The target is ribonuclease VapC from Thermaceae.

Target sequence: MEIPDLNVWFALLVPEHPFHSQALRYWEEAEDPALVRVTALGLLRLLTNPTAMDGKPLTVAEAWRVYRELRVASGVPLREEPPELEKVLEGFLSGVTPRLWTDAYLAAFALAGGYRLVSFDRDFLRFPGVPLKLLVP

Starting nanobody, numbered sequentially rather than by an antibody scheme: DVQLVESGGGVVQPGGSLRLSCVASGYTGNLKLMGWYRQAPGKEREKVAHIIIASLTFYADSAKGRFTISRDESKNTVYLQMNSLRPEDTAAYYCRANFWGSPPSYWGQGTLVTVSS

Predicted complex (target, then binder):
Amino acid sequence: MEIPDLNVWFALLVPEHPFHSQALRYWEEAEDPALVRVTALGLLRLLTNPTAMDGKPLTVAEAWRVYRELRVASGVPLREEPPELEKVLEGFLSGVTPRLWTDAYLAAFALAGGYRLVSFDRDFLRFPGVPLKLLVP
Amino acid sequence: DVQLVESGGGVVQPGGSLRLSCVASGYTGNLKLMGWYRQAPGKEREKVAHIIIASLTFYADSAKGRFTISRDESKNTVYLQMNSLRPEDTAAYYCRANFWGSPPSYWGQGTLVTVSS
Repeated sequence: MEIPDLNVWFALLVPEHPFHSQALRYWEEAEDPALVRVTALGLLRLLTNPTAMDGKPLTVAEAWRVYRELRVASGVPLREEPPELEKVLEGFLSGVTPRLWTDAYLAAFALAGGYRLVSFDRDFLRFPGVPLKLLVP
Repeated sequence: DVQLVESGGGVVQPGGSLRLSCVASGYTGNLKLMGWYRQAPGKEREKVAHIIIASLTFYADSAKGRFTISRDESKNTVYLQMNSLRPEDTAAYYCRANFWGSPPSYWGQGTLVTVSS
């Protein structure tokens, strides 16, 4: 079971993204990718953000439709927060800087829940014991 | 036993249109990705378009503005509408699909498109 991080989902869903081809190759081979609520919210934010979308953001309604089609038509599940997440997250605190709180949360989600995290970002290696699939640009 | 069957190929004059269909059967999971590829004689197979969900489609530069990929979930069918066809669009067109719980991808047998006067 795998949980792609925000940037993998964004690269998949935005054809003009520099890493779109790499995200698409992951999607083709993936067996059981899932969303986490924080990632789903981040995705909706990025899809409606003018800067992230190079001046062509989706409307709120369009972004919601994309998310719902991913959840319903493709059947991508949304995984619930594991009960032991905060205990695992406490073990990561030495690796957290202000910009890495969401990454640390996602790493703890993966470890506590028995998921493999999927990312382009080597910064996830700073969180010990997290199963990680690192995609190469 | 997953099978993909293409149809809709044929001979058309430059500037004409064709609509290709790909019907999938024998799968058990939801459609993960469907795409159209083509191979002209003596050339490598190349991607033309793909679709993940109705609102998420992709086109090669050679297809943008002329071709439209779409999906009919009620019929498990994916279409490629090809408009303003040119002689360089002449190729065998292949459907490729991925399904949840059924890796790797599957290919159809192909349908021939010829654009000539």

All structures and all effects of mutations described here are inferred from computed predictions, not measured.

## Design 1: N30K

The binder's N30, in CDR1, hydrogen-bonds to the backbone of target A73. What happens when N30K lengthens it and adds a charge?

The calculation has no preference, so the parent sequence, the best design so far, stays. Lysine bonds to the backbone of target V72 instead and lies against S74 and G75, probably an even trade.

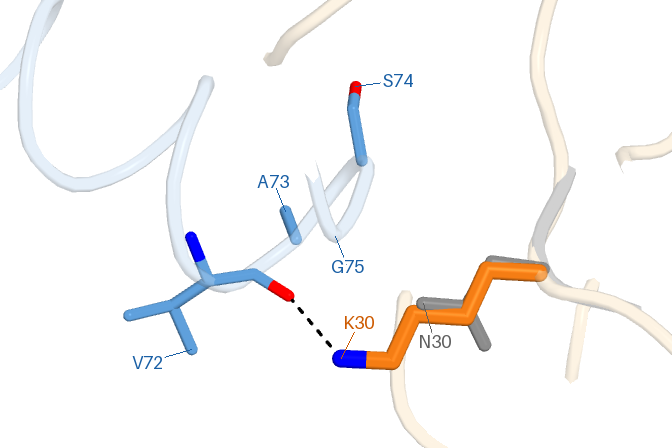
N30K near target V72, A73, S74 and G75, with the old side chain gray, the new one orange and the target's residues blue. Only one of the repeated predictions is pictured each time, with dashes for its possible hydrogen bonds; the description keeps to bonds found in a majority of the models.

## Design 2: F58Y

In CDR2, the binder's F58 rests against target P15 and H20. How does F58Y, which adds a hydroxyl to the ring, compare?

It ties with the parent in silico and is not kept. Tyrosine makes no consistent contact with the target, suggesting that the original packing contributes little.

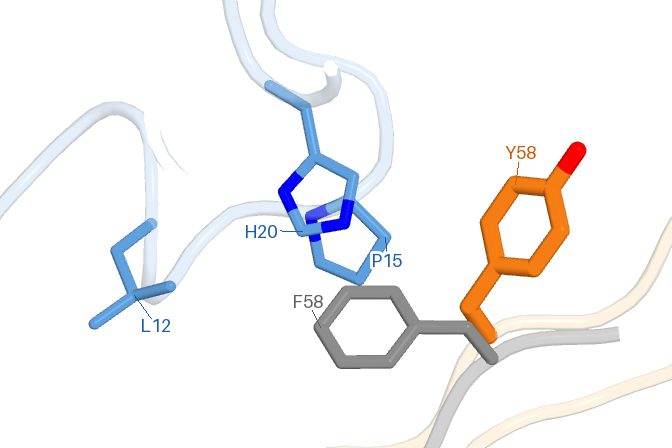
F58Y with target L12, P15 and H20.

## Design 3: K32I

The binder's K32, in CDR1, lies against target W27, bonds to it through its own backbone, and hydrogen-bonds to the backbones of E28 and A30. What does the branched, nonpolar side chain of K32I do here?

The calculation strongly disfavors it, and the parent stays. No reliable binding pose emerges. Target residues 28 and 30 sit at the end of a helix, where free carbonyls often welcome a positive hydrogen-bond donor, and isoleucine probably fails to replace lysine in that role.

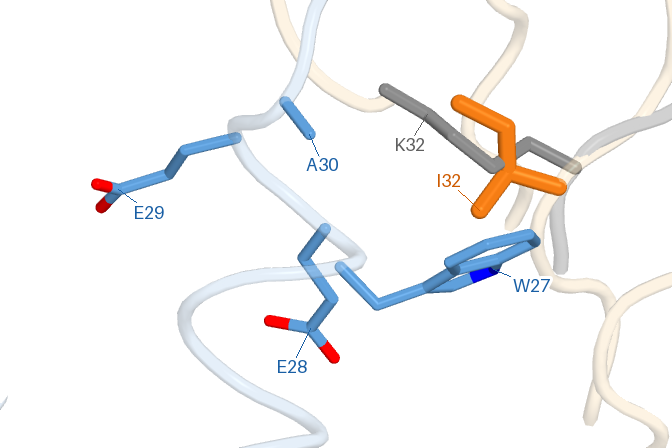
K32I overlaid on the parent's pose, with target W27, E28, E29 and A30.

## Design 4: W100M

In CDR3, the binder's W100 contacts target W27, E31 and P33 and hydrogen-bonds to the backbone of S74. How does the slimmer, more flexible side chain of W100M fare?

It outperforms the parent in silico and becomes the new parent sequence. Methionine retains only the P33 contact. In the binder's CDR2, I53 now reaches target L70 and A54 meets E69, while S55 loses its backbone bond to E69. Removing the bulky ring may let the binder settle more comfortably.

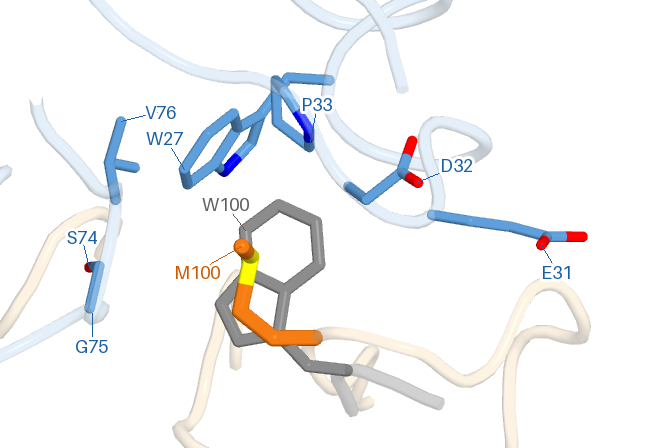
W100M among target W27, E31, D32, P33, S74, G75 and V76.

## Design 5: G101L

The binder's G101, also in CDR3, forms a backbone-to-backbone hydrogen bond with target E31. What follows when G101L gives it a side chain?

This design underperforms badly in silico and is dropped. It cannot be placed on the target with confidence. A bulky hydrophobic group may be a poor neighbor for the target's acidic loop.

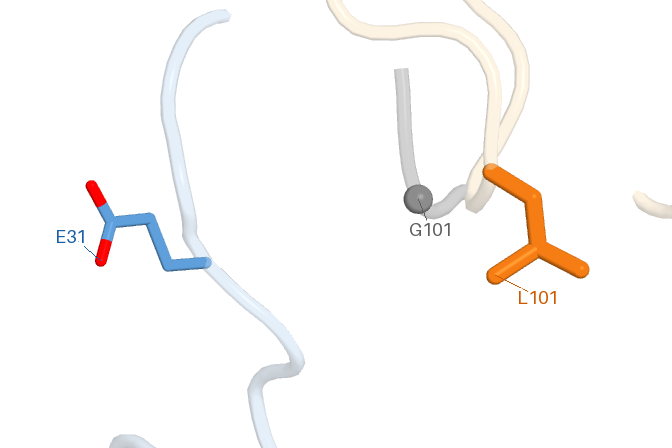
G101L beside target E31.

## Design 6: K32F

The binder's K32 lies along target W27 and hydrogen-bonds to the backbones of W27, E28 and A30. What if K32F offers the tryptophan an aromatic partner?

The result is heavily disfavored by the calculation, leaving the parent in place. The predicted pose is unreliable. Like isoleucine, phenylalanine has no side-chain donor, and any ring packing apparently cannot compensate.

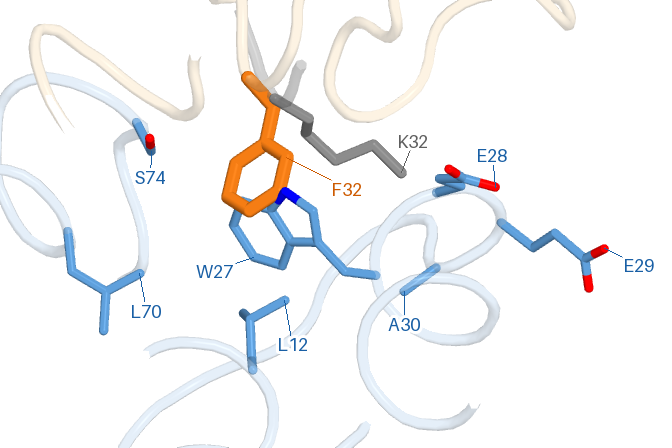
K32F overlaid on the parent's pose, with target W27, E28, A30 and their neighbors.

## Design 7: G101N

How does the polar mutation G101N compare at the binder glycine whose backbone pairs with target E31?

It performs on a par with the parent in silico, and the parent is retained. Asparagine has no lasting target contact, so neither glycine nor its bond seems essential. The trouble with leucine more likely lies in its shape or hydrophobicity.

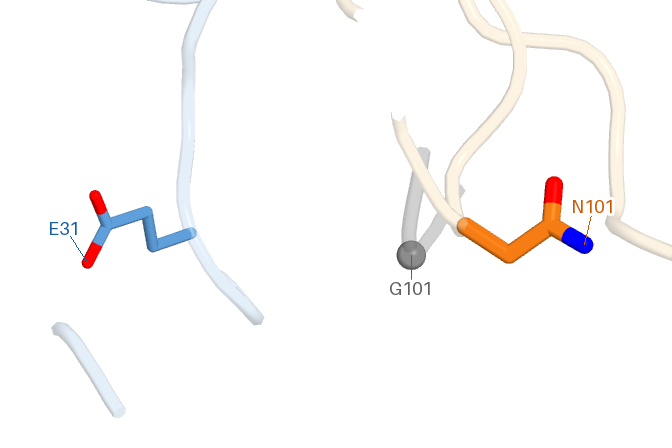
G101N beside target E31.

## Design 8: L31F+I53A+S55L

The binder's L31, in CDR1, only grazes target S74. In CDR2, I53 contacts target E69 and L70, and S55 hydrogen-bonds to R65 and E69. What is the net effect of L31F+I53A+S55L?

The calculation neither favors nor disfavors the set, and none of it is kept. The backbone of F31 bonds to target A73 and S74, A53 touches only E69, and L55 meets E62. The binder's A54 gains a backbone bond to target E69, but binder E73 comes close to that same negative charge. Gains and losses may cancel.

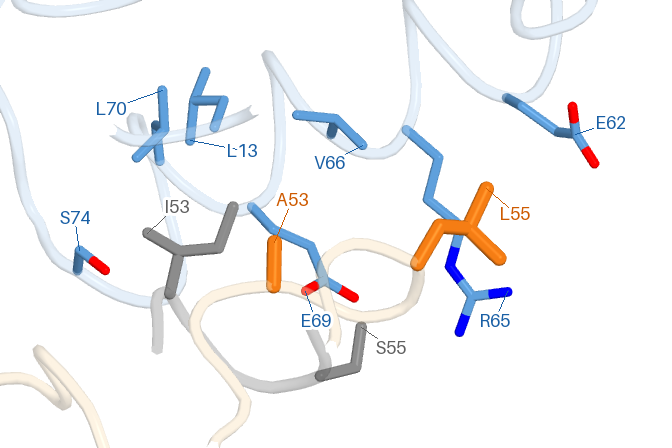
I53A and S55L with target E62, R65, E69, L70 and their neighbors.

## Design 9: N30I+I53T+S55H

The binder's N30 bonds to the backbone of target A73 and touches A73 and S74, while I53 and S55 engage the helix carrying R65, E69 and L70. How does N30I+I53T+S55H fare?

It falls far below the parent in silico and is discarded. No convincing pose is found. Losing the hydrogen-bond donor at binder position 30 could matter, but the three mutations cannot be judged separately.

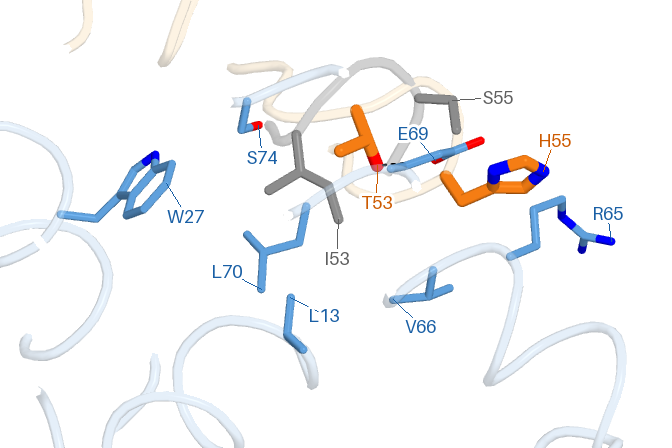
I53T and S55H with target R65, E69, L70 and their neighbors.

## Design 10: I52V+R96M+M100D

In CDR2, the binder's I52 touches target L12. In CDR3, R96 forms a salt bridge with target E28, and M100 rests on P33. What comes of I52V+R96M+M100D?

The calculation disfavors it by a wide margin, so the parent stands. The complex has no dependable pose. Removing a positive charge and adding a negative one plausibly clashes with this acidic surface, though no single mutation is isolated.

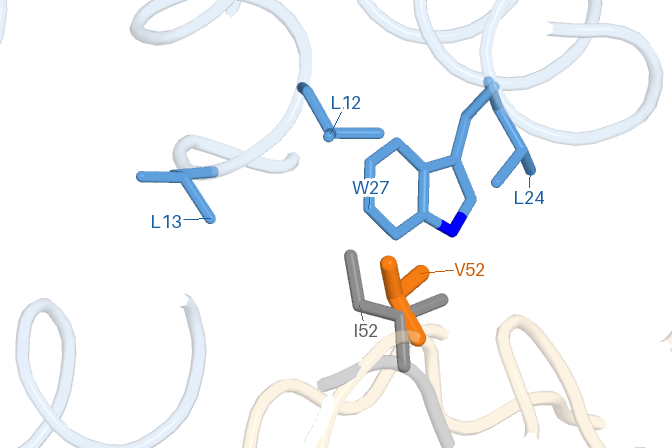
I52V with target L12, L13, L24 and W27.

## Design 11: I53Y

The binder's I53 sits against target E69 and L70. What does the larger ring of I53Y bring?

The design underperforms in silico and is not carried forward. Tyrosine touches more of the target, namely L13, W27, E69, L70 and S74, while binder A54 loses its contact with E69. The ring may wedge into the site and displace its own loop, so extra contacts need not mean a better fit.

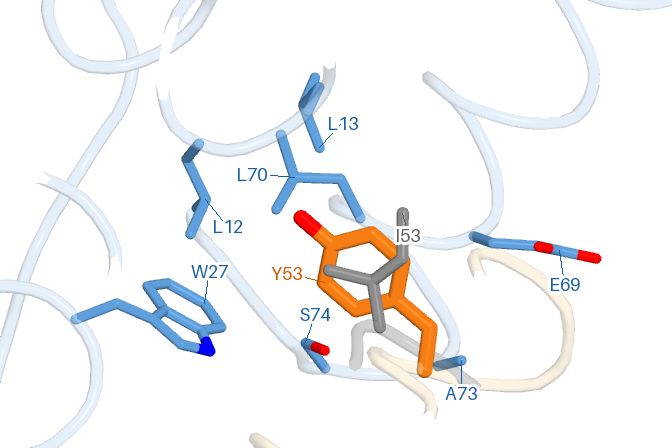
I53Y among target L13, W27, E69, L70, S74 and their neighbors.

## Design 12: K32Y

K32Y puts a ring with a hydroxyl where the binder's lysine bonds to the backbones of target W27, E28 and A30. How does this other kind of donor compare?

It is sharply disfavored by the calculation, and lysine stays. Again the pose is uncertain. Taken together, the substitutions suggest that the site needs lysine's charge and flexible reach, beyond a mere ability to hydrogen-bond.

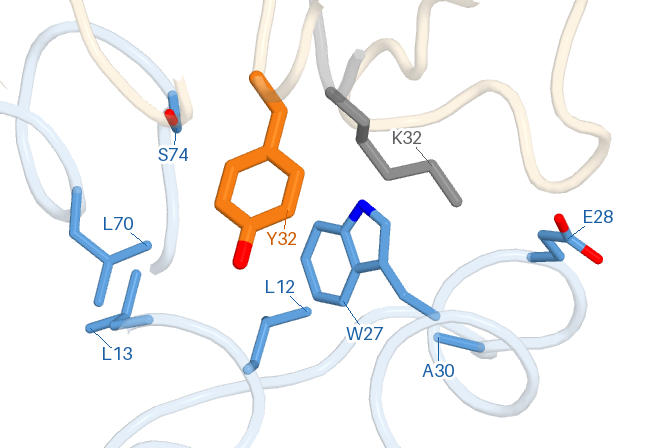
K32Y with target W27, E28, A30 and their neighbors.

## Design 13: L31F

The binder's L31 makes only glancing contact with target S74. What does L31F do on its own?

The calculation favors it, and it joins W100M in the parent sequence. The backbone of F31 hydrogen-bonds to target S74, and binder I53 gains contact with W27. The ring may act indirectly by positioning the loops. In design 8, the accompanying mutations apparently masked this benefit.

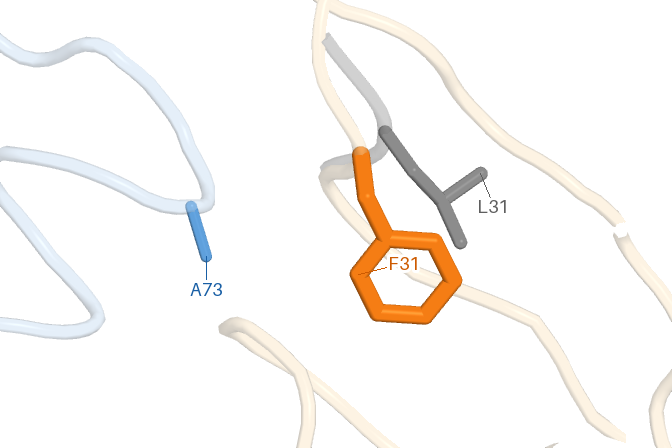
L31F near target A73.

## Design 14: L33S+I52V+P103S

The binder's L33, in CDR1, contacts target E28, and I52 contacts L12. Its P103, in CDR3, has no regular partner. Where does L33S+I52V+P103S land?

It comes out level with the parent in silico and is set aside. S33 merely brushes target W27 and E28, V52 still reaches L12, and S103 touches and hydrogen-bonds to E31. Binder N30 also gains packing against target A73. The new bond may offset lost packing, and valine's tolerance here points toward the charge changes as the problem in design 10.

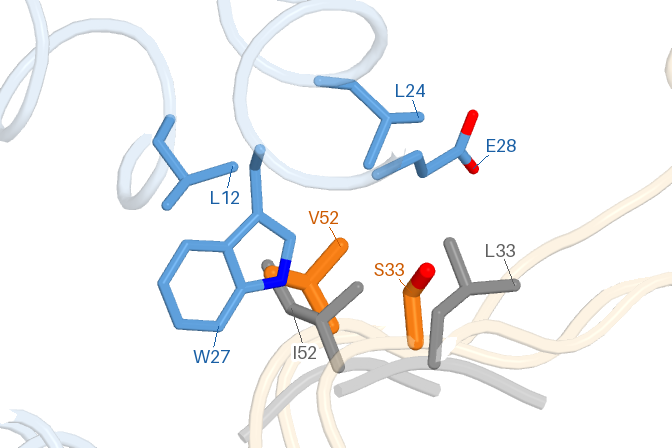
I52V and L33S with target L12, L24, W27 and E28.

## Design 15: L33N

What happens when L33N alone makes the binder's contact with target E28 polar?

The calculation is indifferent, and the parent is unchanged. Asparagine only skims target W27 and E28, so leucine's packing there appears dispensable.

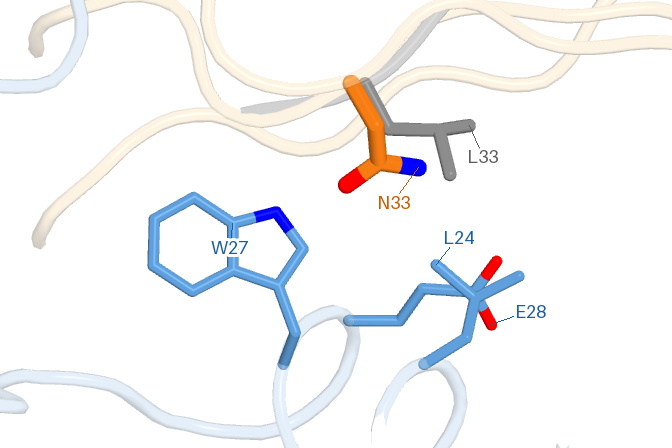
L33N with target L24, W27 and E28.

## Design 16: T28S+F31M+P103S

The binder's T28, in CDR1, and P103 make no stable target contacts, while the backbone of F31 bonds to target S74. How does T28S+F31M+P103S compare?

This combination outperforms the parent in silico and replaces it. S28 still has no steady partner, M31 lightly touches target A73 and S74, and S103 hydrogen-bonds to E31. Binder N30 adds a bond to the backbone of target V72 and packing on A73, and binder L56 gains contact with target P15. Meanwhile, binder I53, A54 and F58 lose contact with target W27, E69 and P15, respectively.

The new polar contacts may help, but S103 also appears in the neutral design 14, so the credit belongs to the set.

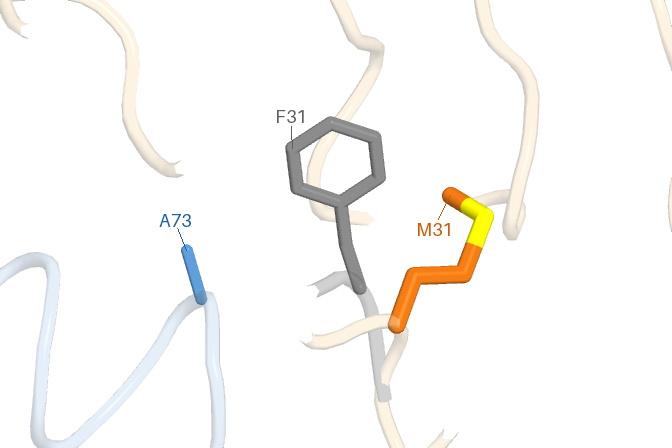
F31M near target A73.

## Design 17: N30K+L56T+N98H

The binder's N30 bonds to the backbones of target V72 and A73, and L56, in CDR2, rests on L13 and P15. In CDR3, N98 touches target E28 and bonds to its backbone. What does N30K+L56T+N98H change?

In silico it roughly matches the parent, which is kept. K30 and H98 still pack against the target but lose those bonds, and binder K32 loses its bond to target E28. T56 preserves the packing and adds a bond to the backbone of target L13. Binder A54 gains a backbone bond to target E69, and M100 reaches W27. These exchanges seem to balance.

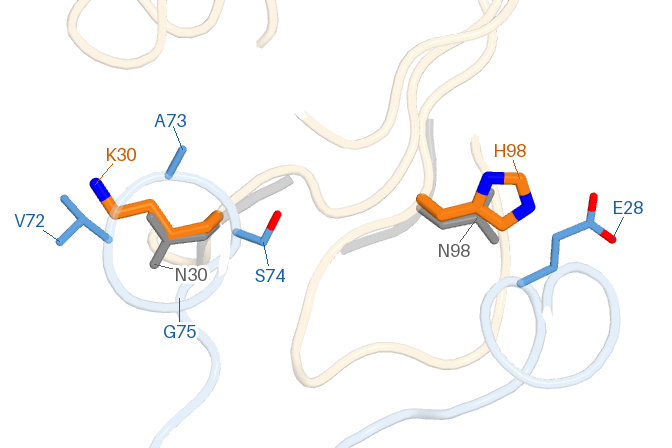
N30K and N98H with target E28, V72, A73, S74 and G75.

## Design 18: A54N+L56G+S102H

The binder's A54 grazes target E69, L56 covers L13 and P15, and S102, in CDR3, brushes A30 and E31. What is the effect of A54N+L56G+S102H?

It underperforms severely in silico and is rejected. N54 packs against target E69, but G56 hardly reaches P15 and H102 has no steady contact. Binder H50 and I52 gain contacts with target H20 and L24, whereas framework R71 lets go of target A73 and M100 leaves V76. Uncovering L13 and P15 is a plausible cost, although the mutations are not tested separately.

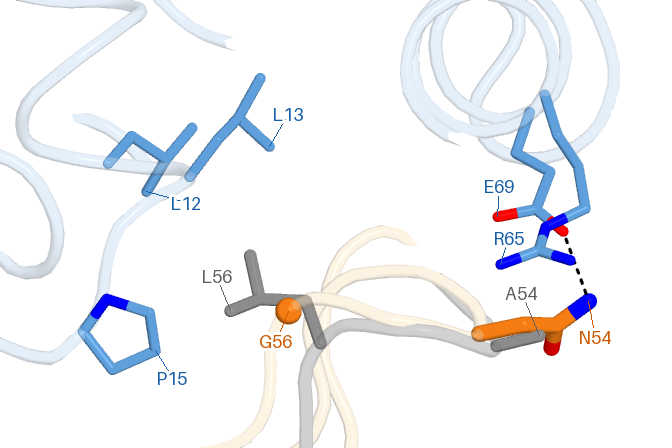
L56G and A54N with target L12, L13, P15, R65 and E69.

## The resulting nanobody

Design 16 is the best overall, carrying T28S+L31M+W100M+P103S relative to the start. It far outperforms the starting nanobody in silico, though its predicted interface is only moderately confident.

Final sequence: DVQLVESGGGVVQPGGSLRLSCVASGYSGNMKLMGWYRQAPGKEREKVAHIIIASLTFYADSAKGRFTISRDESKNTVYLQMNSLRPEDTAAYYCRANFMGSSPSYWGQGTLVTVSS

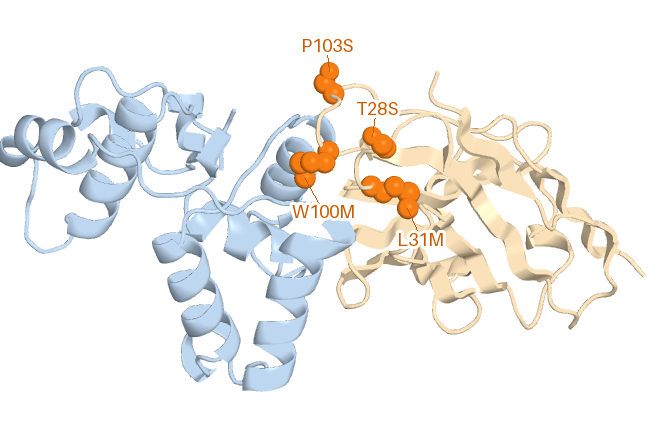
The whole final complex, with the target pale blue, the binder pale orange and the side chains that differ from the start as orange spheres.

## What this target wants

Above all, the predictions favor lysine at binder position 32, bonding to the backbones of target W27, E28 and A30. They also appear to favor polar partners along this acidic stretch, such as binder N98 at target E28 and S103 at E31. On the target's V72 to G75 segment, binder position 30 accepts asparagine or lysine, with framework R71 also bonding to target A73.

The modelled hydrophobic contacts suit moderately sized side chains: binder I52 on target L12 and W27, I53 on V66 and the stem of E69, L56 on L13 and P15, and M100 on P33 and V76. Binder positions 33 and 58 tolerate the substitutions tried.

The predictions argue against isoleucine or the tested aromatics at binder position 32, tyrosine at 53, tryptophan at 100 and leucine at 101. Less certainly, because the evidence comes from combined mutations, they discourage removing the side chain at 56 or making CDR3 more negative.